Biochemist: Which surface of the target does this nanobody cover?

Structural biologist: A helix, the loop and strand that follow it, and part of a second helix, on a PTS EIIA type-4 domain-containing protein from unclassified Elusimicrobiota. Every structure and effect here is predicted, and none is measured.

Biochemist: Numbering runs sequentially along each chain, without an antibody scheme.

The target is: MINIIVVTHGEFGAYLVEAAEGIVGRQDQGVRVIATSSRLSVPEISAKIARALRELATPDGTIVFTDMPGGTPNNLSFPLIKDMPRVEMVSGVNLCMLVSAFSYRARMPLESLVEKIVADGQKAIRDVRRMFLAAAGRC

The starting nanobody is: QLQLVESGGGLVQAGGSMRLSCAASGSISNLRMGWHRQAPGKQRELVAAIVYFLTNYDDSVKGRFTISRDNTKNTVYLQMNSLKVEDTAVYYCARRRYTDDGISYYWGQGTQVTVSS

Modelled complex:
């Protein structure tokens, strides 16, 4: 089973995970959420990420979700994972990405799941007014 | 820290109905809330959970129990119908969340439900 780490500015990553769980069912194992805050130093946040990576290490792989490119979650996570071939990182996390991850993490290889997550996440981002001319995207 | 207080438990005859309430000390509108139960000598088990409008039930209570919430009152409810003796347990309200250490729970103190034949 592919494991999941969510690293976001503040607590909203936990709320996204809980919403995705409500849609697809319980995720009792292999999910960690790390919230950055102004009370935590860079080394403290990095240590939390590094510990989660170590404790969730699996031959099936791990996906690290972050909220935005160039943000603190992204900048602290990438140096830790860049030399770990069984760890992939996806930025711009949204609810549809987590729904796809939770639905398929037990039955897809890591590389295929990352591709699917990115595709599903992008497909869910729509200009709703313009969607009157096209089929609605959903995850 | 969020505080949870259960109420509404008591003695009820088999086939009867009961409604449990869980009052929270703060907003629950975005939280995963749940009811768990623990019979004597058994592990605490999930009964029902709610996130926004999405609900999950243990198979043993599907069709008989309904979880709901009122976000304006910061209260979660468990409506229990067609009660069986096997439903006898202490019922706990819980807040479950994902953390950097994994899953953590905040529990209420529990309310006893006793179903007599």
């Amino acid at each position: 089973m592919i494991n999941i780490i969510v690293v976001t500015h503040g607590e909203f990553g936990a709320y996204l995970v809980e919403a995705a769980e409500g849609i697809v069912g319980r995720q009792d194992q292999g999910v960690r959420v790390i919230a950055t805050s102004s009370r935590l130093s860079v080394p403290e946040i990095s240590a939390k990420i590094a510990r989660a990576l170590r404790e969730l290490a699996t031959p099936d792989g791990t996906i690290v979700f972050t909220d935005m490119p160039g943000g603190t979650p992204n900048n602290l996570s990438f140096p830790l994972i860049k030399d770990m071939p069984r760890v992939e990182m996806v930025s711009g996390v949204n609810l549809c990405m987590l729904v796809s991850a939770f639905s398929y993490r037990a039955r897809m290889p890591l590389e295929s799941l990352v591709e699917k997550i990115v595709a599903d996440g992008q497909k869910a981002i729509r200009d709703v007014r313009r969607m009157f001319l096209a089929a609605a995207g959903r995850c | 820290q969020l505080q949870l207080v259960e109420s509404g438990g008591g003695l009820v005859q088999a086939g009867g109905s009961m409604r449990l309430s869980c009052a929270a000390s703060g907003s629950i509108s975005n939280l995963r809330m749940g009811w768990h139960r623990q019979a004597p000598g058994k592990q605490r088990e999930l009964v029902a959970a709610i996130v926004y409008f999405l609900t999950n039930y243990d198979d043993s209570v599907k069709g008989r129990f309904t979880i709901s919430r009122d976000n304006t009152k910061n209260t979660v409810y468990l409506q229990m119908n067609s009660l069986k003796v096997e439903d006898t347990a202490v019922y706990y309200c819980a807040r479950r969340r994902y953390t950097d250490d994994g899953i953590s729970y905040y529990w209420g103190q529990g309310t006893q439900v006793t179903v007599s034949s």

What does L31F do in CDR1?

Structural biologist: The starting binder has no reliable pose, so Leu31's contacts are unknown. Predicted affinity decreases. The mutant cannot be placed either, leaving no structural explanation.

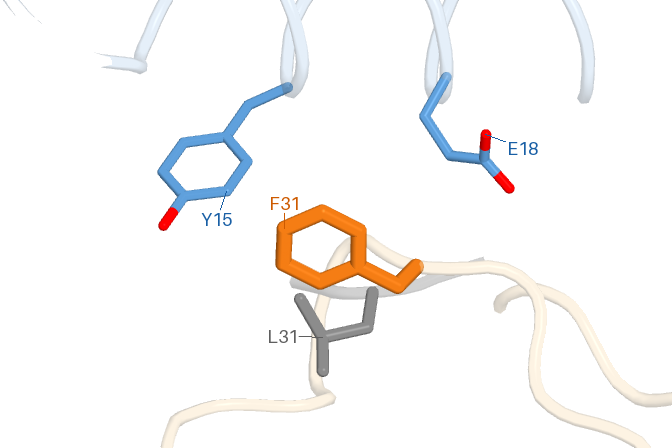
L31F, with the old side chain gray, the new one orange, and target Tyr15 and Glu18 blue. Each close-up shows one of several predicted models, with close polar atoms joined by dashes; some don't hold up in repeat predictions, and the text doesn't count them.

Biochemist: And R97Y, in CDR3?

Structural biologist: Arg97's partners are likewise unknown. The mutant is predicted to bind worse, and its placement is too uncertain to say why.

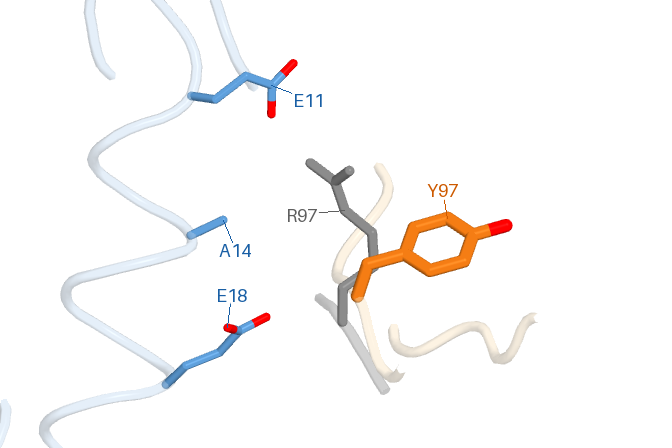
R97Y with target Glu11, Ala14 and Glu18.

Biochemist: What about R96Y next door?

Structural biologist: Arg96 also has no assignable contacts. Tyrosine is expected to reduce affinity, again without a dependable pose to interpret.

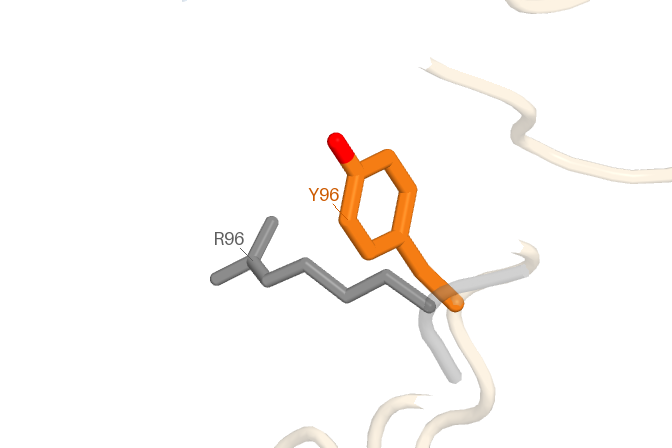
R96Y, with the old binder overlaid on the new pose and no target residue near enough to draw.

Biochemist: How does L54R fare in CDR2?

Structural biologist: Leu54 cannot be located against the target. Predicted affinity increases, and this becomes the parent sequence. A pose emerges in which Arg54 rests against target Gly22 and hydrogen-bonds to its backbone. Arginine plausibly suits the exposed carbonyls at this helix end.

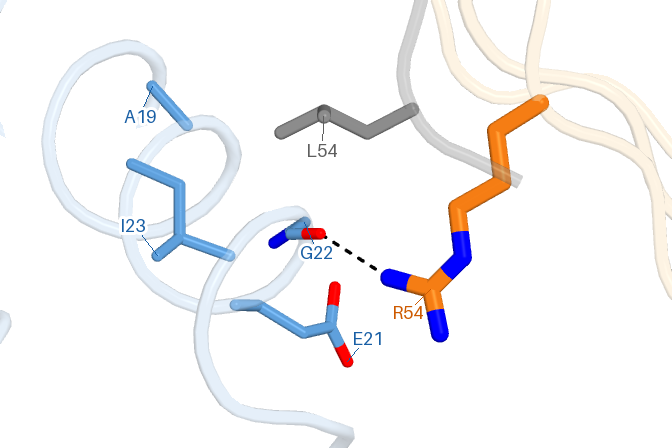
L54R with target Ala19, Glu21, Gly22 and Ile23.

Biochemist: What happens with Y98H in CDR3?

Structural biologist: Tyr98 lies against target Val17, Glu21, Val31 and Val33, hydrogen-bonding to Glu21 and the Gln27 backbone. Predicted affinity is about the same, so the parent sequence stays. Histidine loses the Glu21 contacts, perhaps offset by new interactions: binder Arg95 and Arg96 form salt bridges with target Glu18 and Asp28, and binder Arg54 bonds to the target's Ile23 backbone.

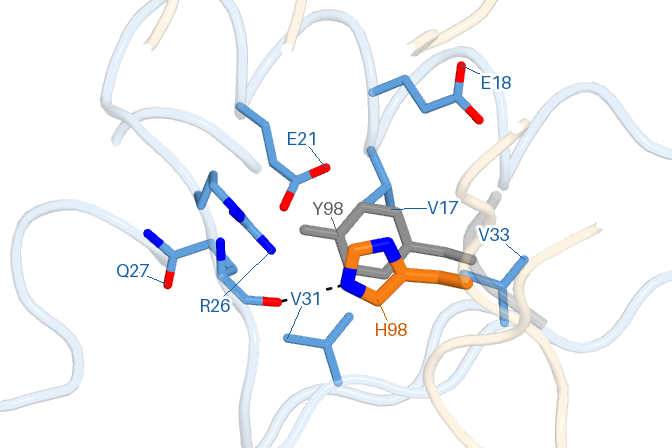
Y98H with target Val17, Glu21, Gln27, Val31 and Val33.

Biochemist: And R32S in CDR1?

Structural biologist: The binder's Arg32 sits near another positive charge, target Arg26. The mutant is predicted to bind far better and becomes the parent sequence. Ser32 touches target Glu18 and hydrogen-bonds to it through its own backbone. Binder Val51 gains contact with target Glu18 and Glu21, and binder Tyr52 with Glu18, although Arg54 loses its bond to target Gly22. Removing repulsion and bulk probably lets the binder settle against the helix.

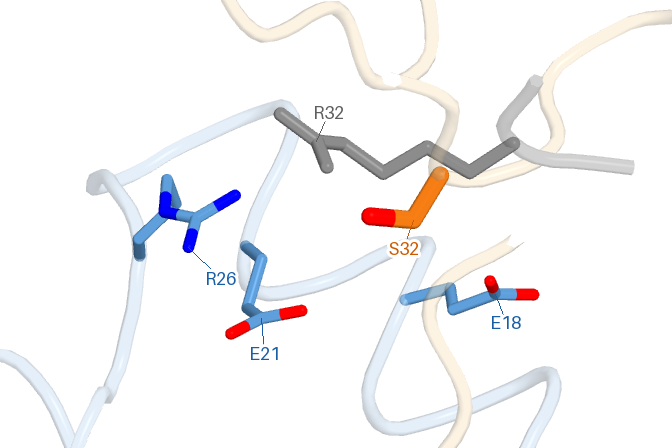
R32S with target Glu18, Glu21 and Arg26.

Biochemist: What does Y52L do in CDR2?

Structural biologist: Tyr52 covers target Glu18 and Ala19. Leucine is expected to reduce affinity. It contacts target Gly22 instead, which binder Val51 now also touches. The broad aromatic ring seems to fit this helix face better.

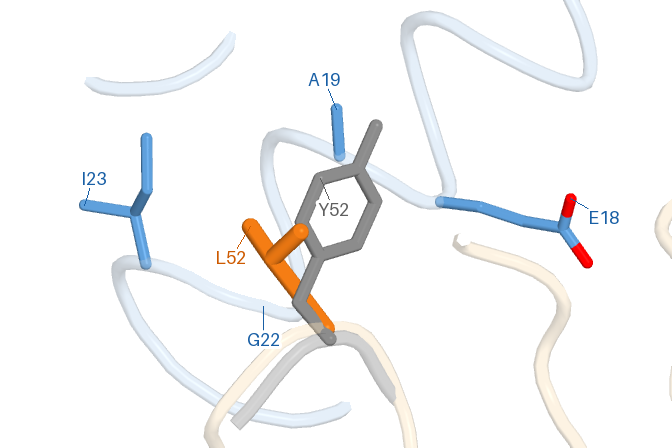
Y52L with target Glu18, Ala19, Gly22 and Ile23.

Biochemist: How about R54Y?

Structural biologist: Arg54 now lies along target Gly22 and Gly25. Predicted affinity decreases. Tyrosine meets target Gly22 and Ile23, and its neighbors shift: binder Val51 trades target Glu21 for Gly22, Tyr52 loses target Glu18, and Leu46 reaches target Arg26. The rigid ring may push CDR2 out of its preferred position.

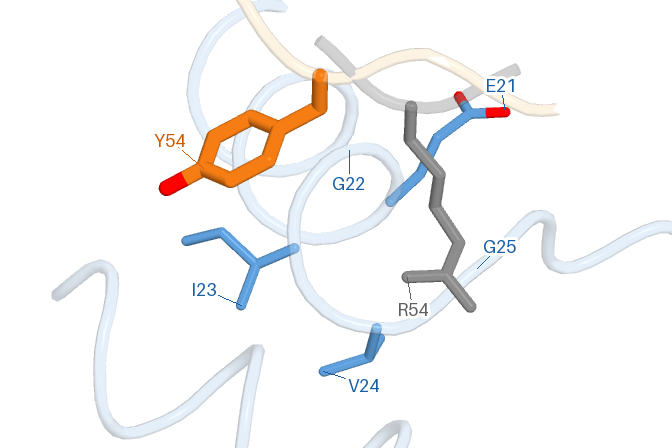
R54Y with target Glu21 through Gly25.

Biochemist: What comes of R97T?

Structural biologist: Arg97 forms a salt bridge with target Glu11. Predicted affinity hardly changes, and arginine stays. Threonine only grazes target Ala14, suggesting that the bridge adds little.

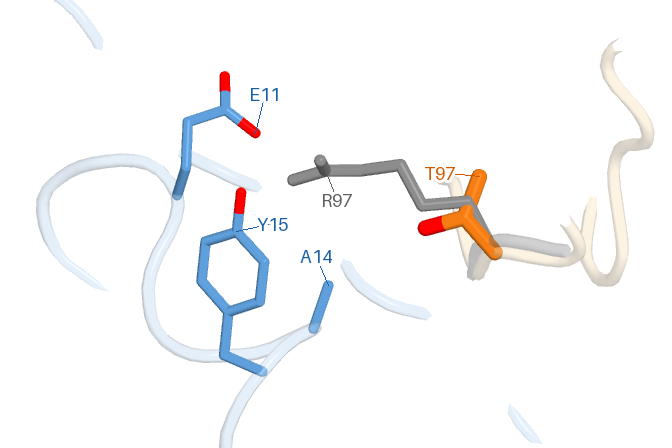
R97T with target Glu11, Ala14 and Tyr15.

Biochemist: And D100S, further along CDR3?

Structural biologist: Asp100's backbone hydrogen-bonds to target Arg32 and the Val33 backbone. The residue also touches target Ile34 and forms a salt bridge with Lys48. The mutant is predicted to bind about as well and is not kept. Serine preserves the backbone bonds and replaces the bridge with a hydrogen bond, while binder Asn56 gains contact with target Arg26. The backbone probably matters more than the charge.

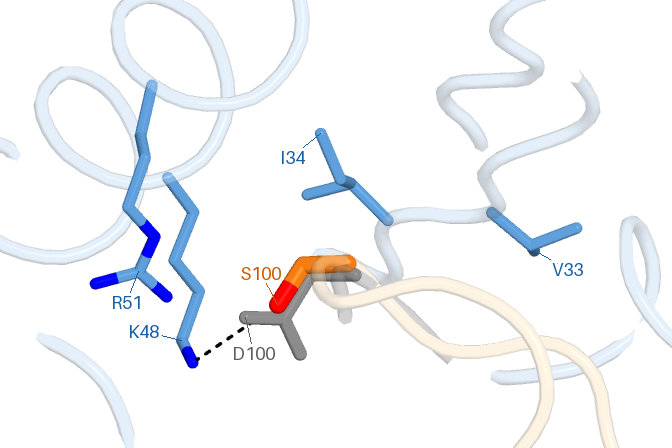
D100S with target Val33, Ile34, Lys48 and Arg51.

Biochemist: What about D100E?

Structural biologist: Asp100 starts with those same contacts to the target's strand and Lys48. Expected affinity holds level, so aspartate remains. Glutamate keeps the backbone bonds and salt bridge but loses target Ile34, again suggesting a tolerant side-chain position.

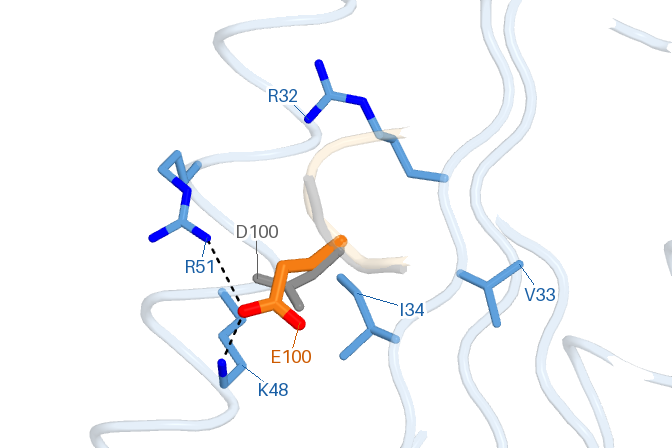
D100E with target Arg32, Val33, Ile34 and Lys48.

Biochemist: How does the round with Y98R go?

Structural biologist: Tyr98 sits on the target's three valines and bonds to its Glu21 and Gln27. Arginine is expected to reduce affinity. It keeps the valine contacts, forms a salt bridge with Glu21 and bonds to the target backbone at Gln27 and Val31. Binder Arg54 also gains a bond to the target's Val24 backbone. However, binder Leu31 and Ser32 lose target Tyr15 and Glu18, so the cost to CDR1 may outweigh those gains.

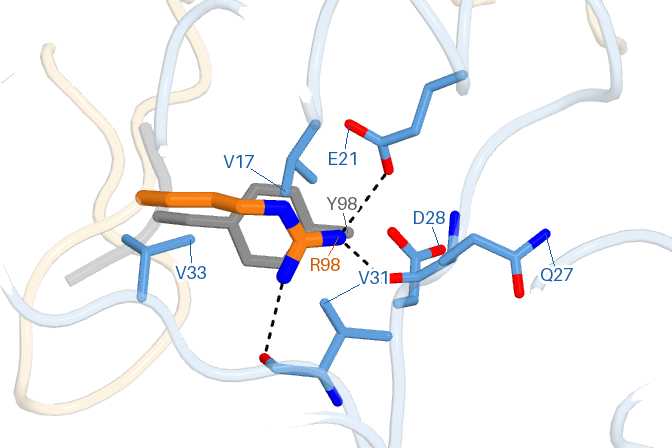
Y98R with target Val17, Glu21, Gln27, Val31 and Val33.

Biochemist: And R96N?

Structural biologist: Arg96 forms salt bridges with target Glu21 and Asp28, bonds to the Gln27 backbone, and leans on Arg26 despite their like charges. Predicted affinity decreases sharply. The mutant has no trustworthy pose, probably because short, neutral asparagine cannot span the two acids.

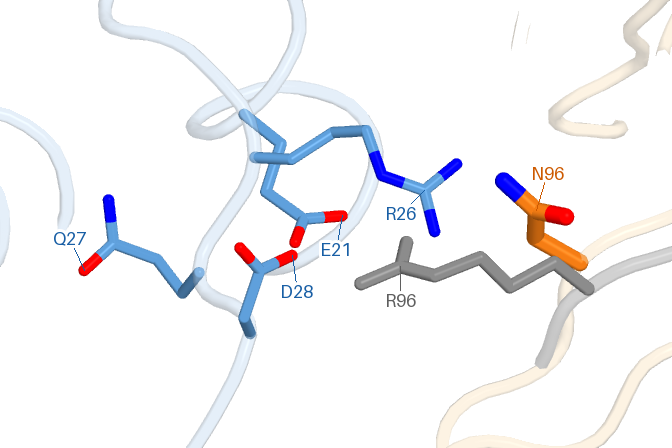
R96N with target Glu21, Arg26, Gln27 and Asp28.

Biochemist: What does G102A do in CDR3?

Structural biologist: Gly102 just brushes target Val31 and Arg32. The mutant is predicted to bind far worse and can no longer be placed reliably. Such light contacts do not explain this; the loop may need glycine's backbone freedom or lack room for a methyl group.

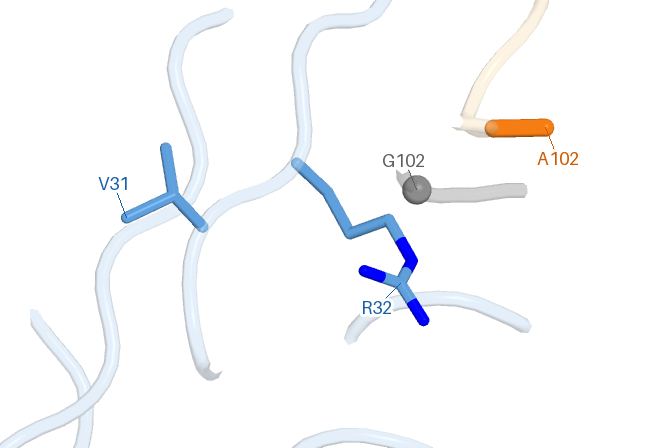
G102A with target Val31 and Arg32.

Biochemist: What about Y98H on the current parent sequence?

Structural biologist: Tyr98 still touches the target's valines and Glu21, with hydrogen bonds to Glu21 and Gln27. This time the mutation is expected to enhance affinity, and it is carried forward. His98 retains the packing without either bond, so the contacts alone do not explain the gain. The earlier, neutral round lacked R32S, so the smaller ring may help only once the binder has Ser32.

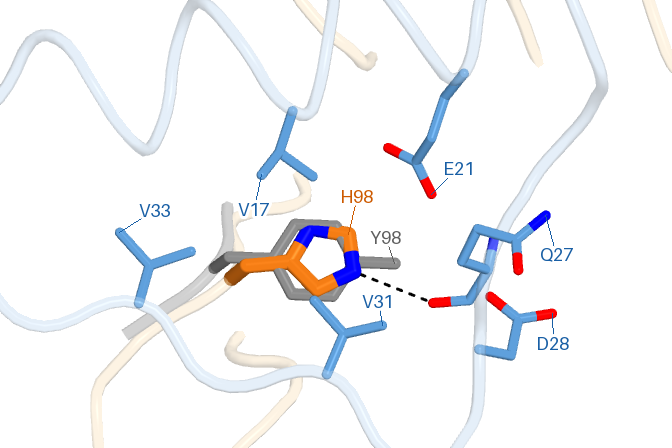
Y98H with target Val17, Glu21, Gln27, Val31 and Val33.

Biochemist: And D101L in CDR3?

Structural biologist: Asp101 forms a salt bridge with target Arg51. Predicted affinity is essentially unchanged, and the parent sequence stands. Leucine rests against Arg51, perhaps compensating for the loss of that bridge and of one that binder Asp100 now makes to the same arginine.

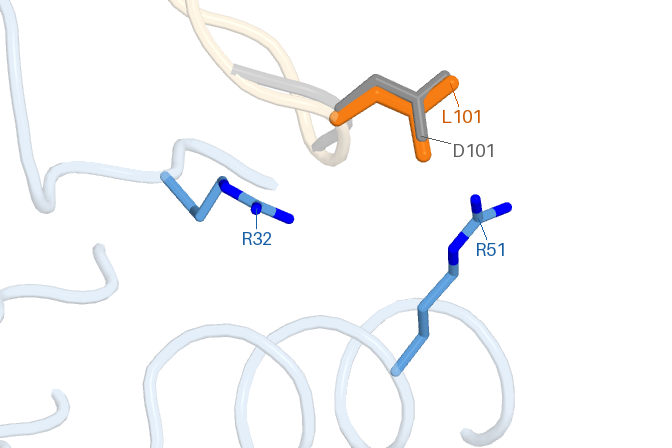
D101L with target Arg32 and Arg51.

Biochemist: Which variant ranks highest overall?

Structural biologist: The one carrying L54R, R32S and Y98H, which is predicted to bind far better than the start.

Its sequence is: QLQLVESGGGLVQAGGSMRLSCAASGSISNLSMGWHRQAPGKQRELVAAIVYFRTNYDDSVKGRFTISRDNTKNTVYLQMNSLKVEDTAVYYCARRRHTDDGISYYWGQGTQVTVSS

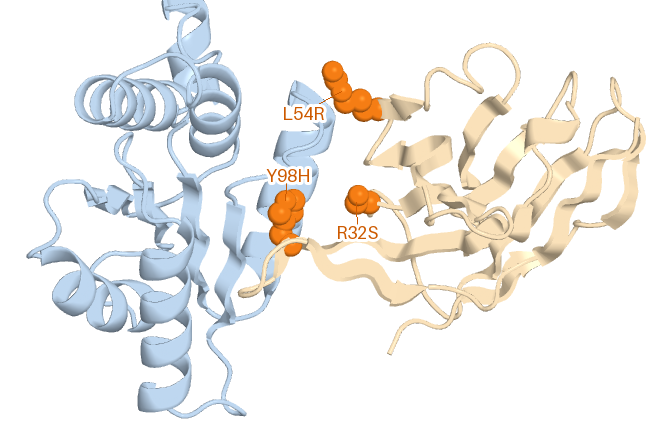
The final complex, with the target pale blue, the binder pale orange and side chains that differ from the start as orange spheres.

Biochemist: So what does this target want from a binder?

Structural biologist: In CDR3, the predictions favor Arg96 between target Glu21 and Asp28, a compact ring at 98 over the target's valines, backbone pairing from Thr99 and Asp100 to target Val33, and glycine at 102. Along the target's helix, they favor a small residue at binder position 32, tyrosine at 52 and arginine at 54. Binder positions 97, 100 and 101 tolerate the substitutions tried, even when salt bridges disappear.

They argue against a bulky positive residue at binder position 32, phenylalanine at 31, replacing Arg96 or Gly102, and adding CDR3 bonds at the expense of CDR1's contact with the helix.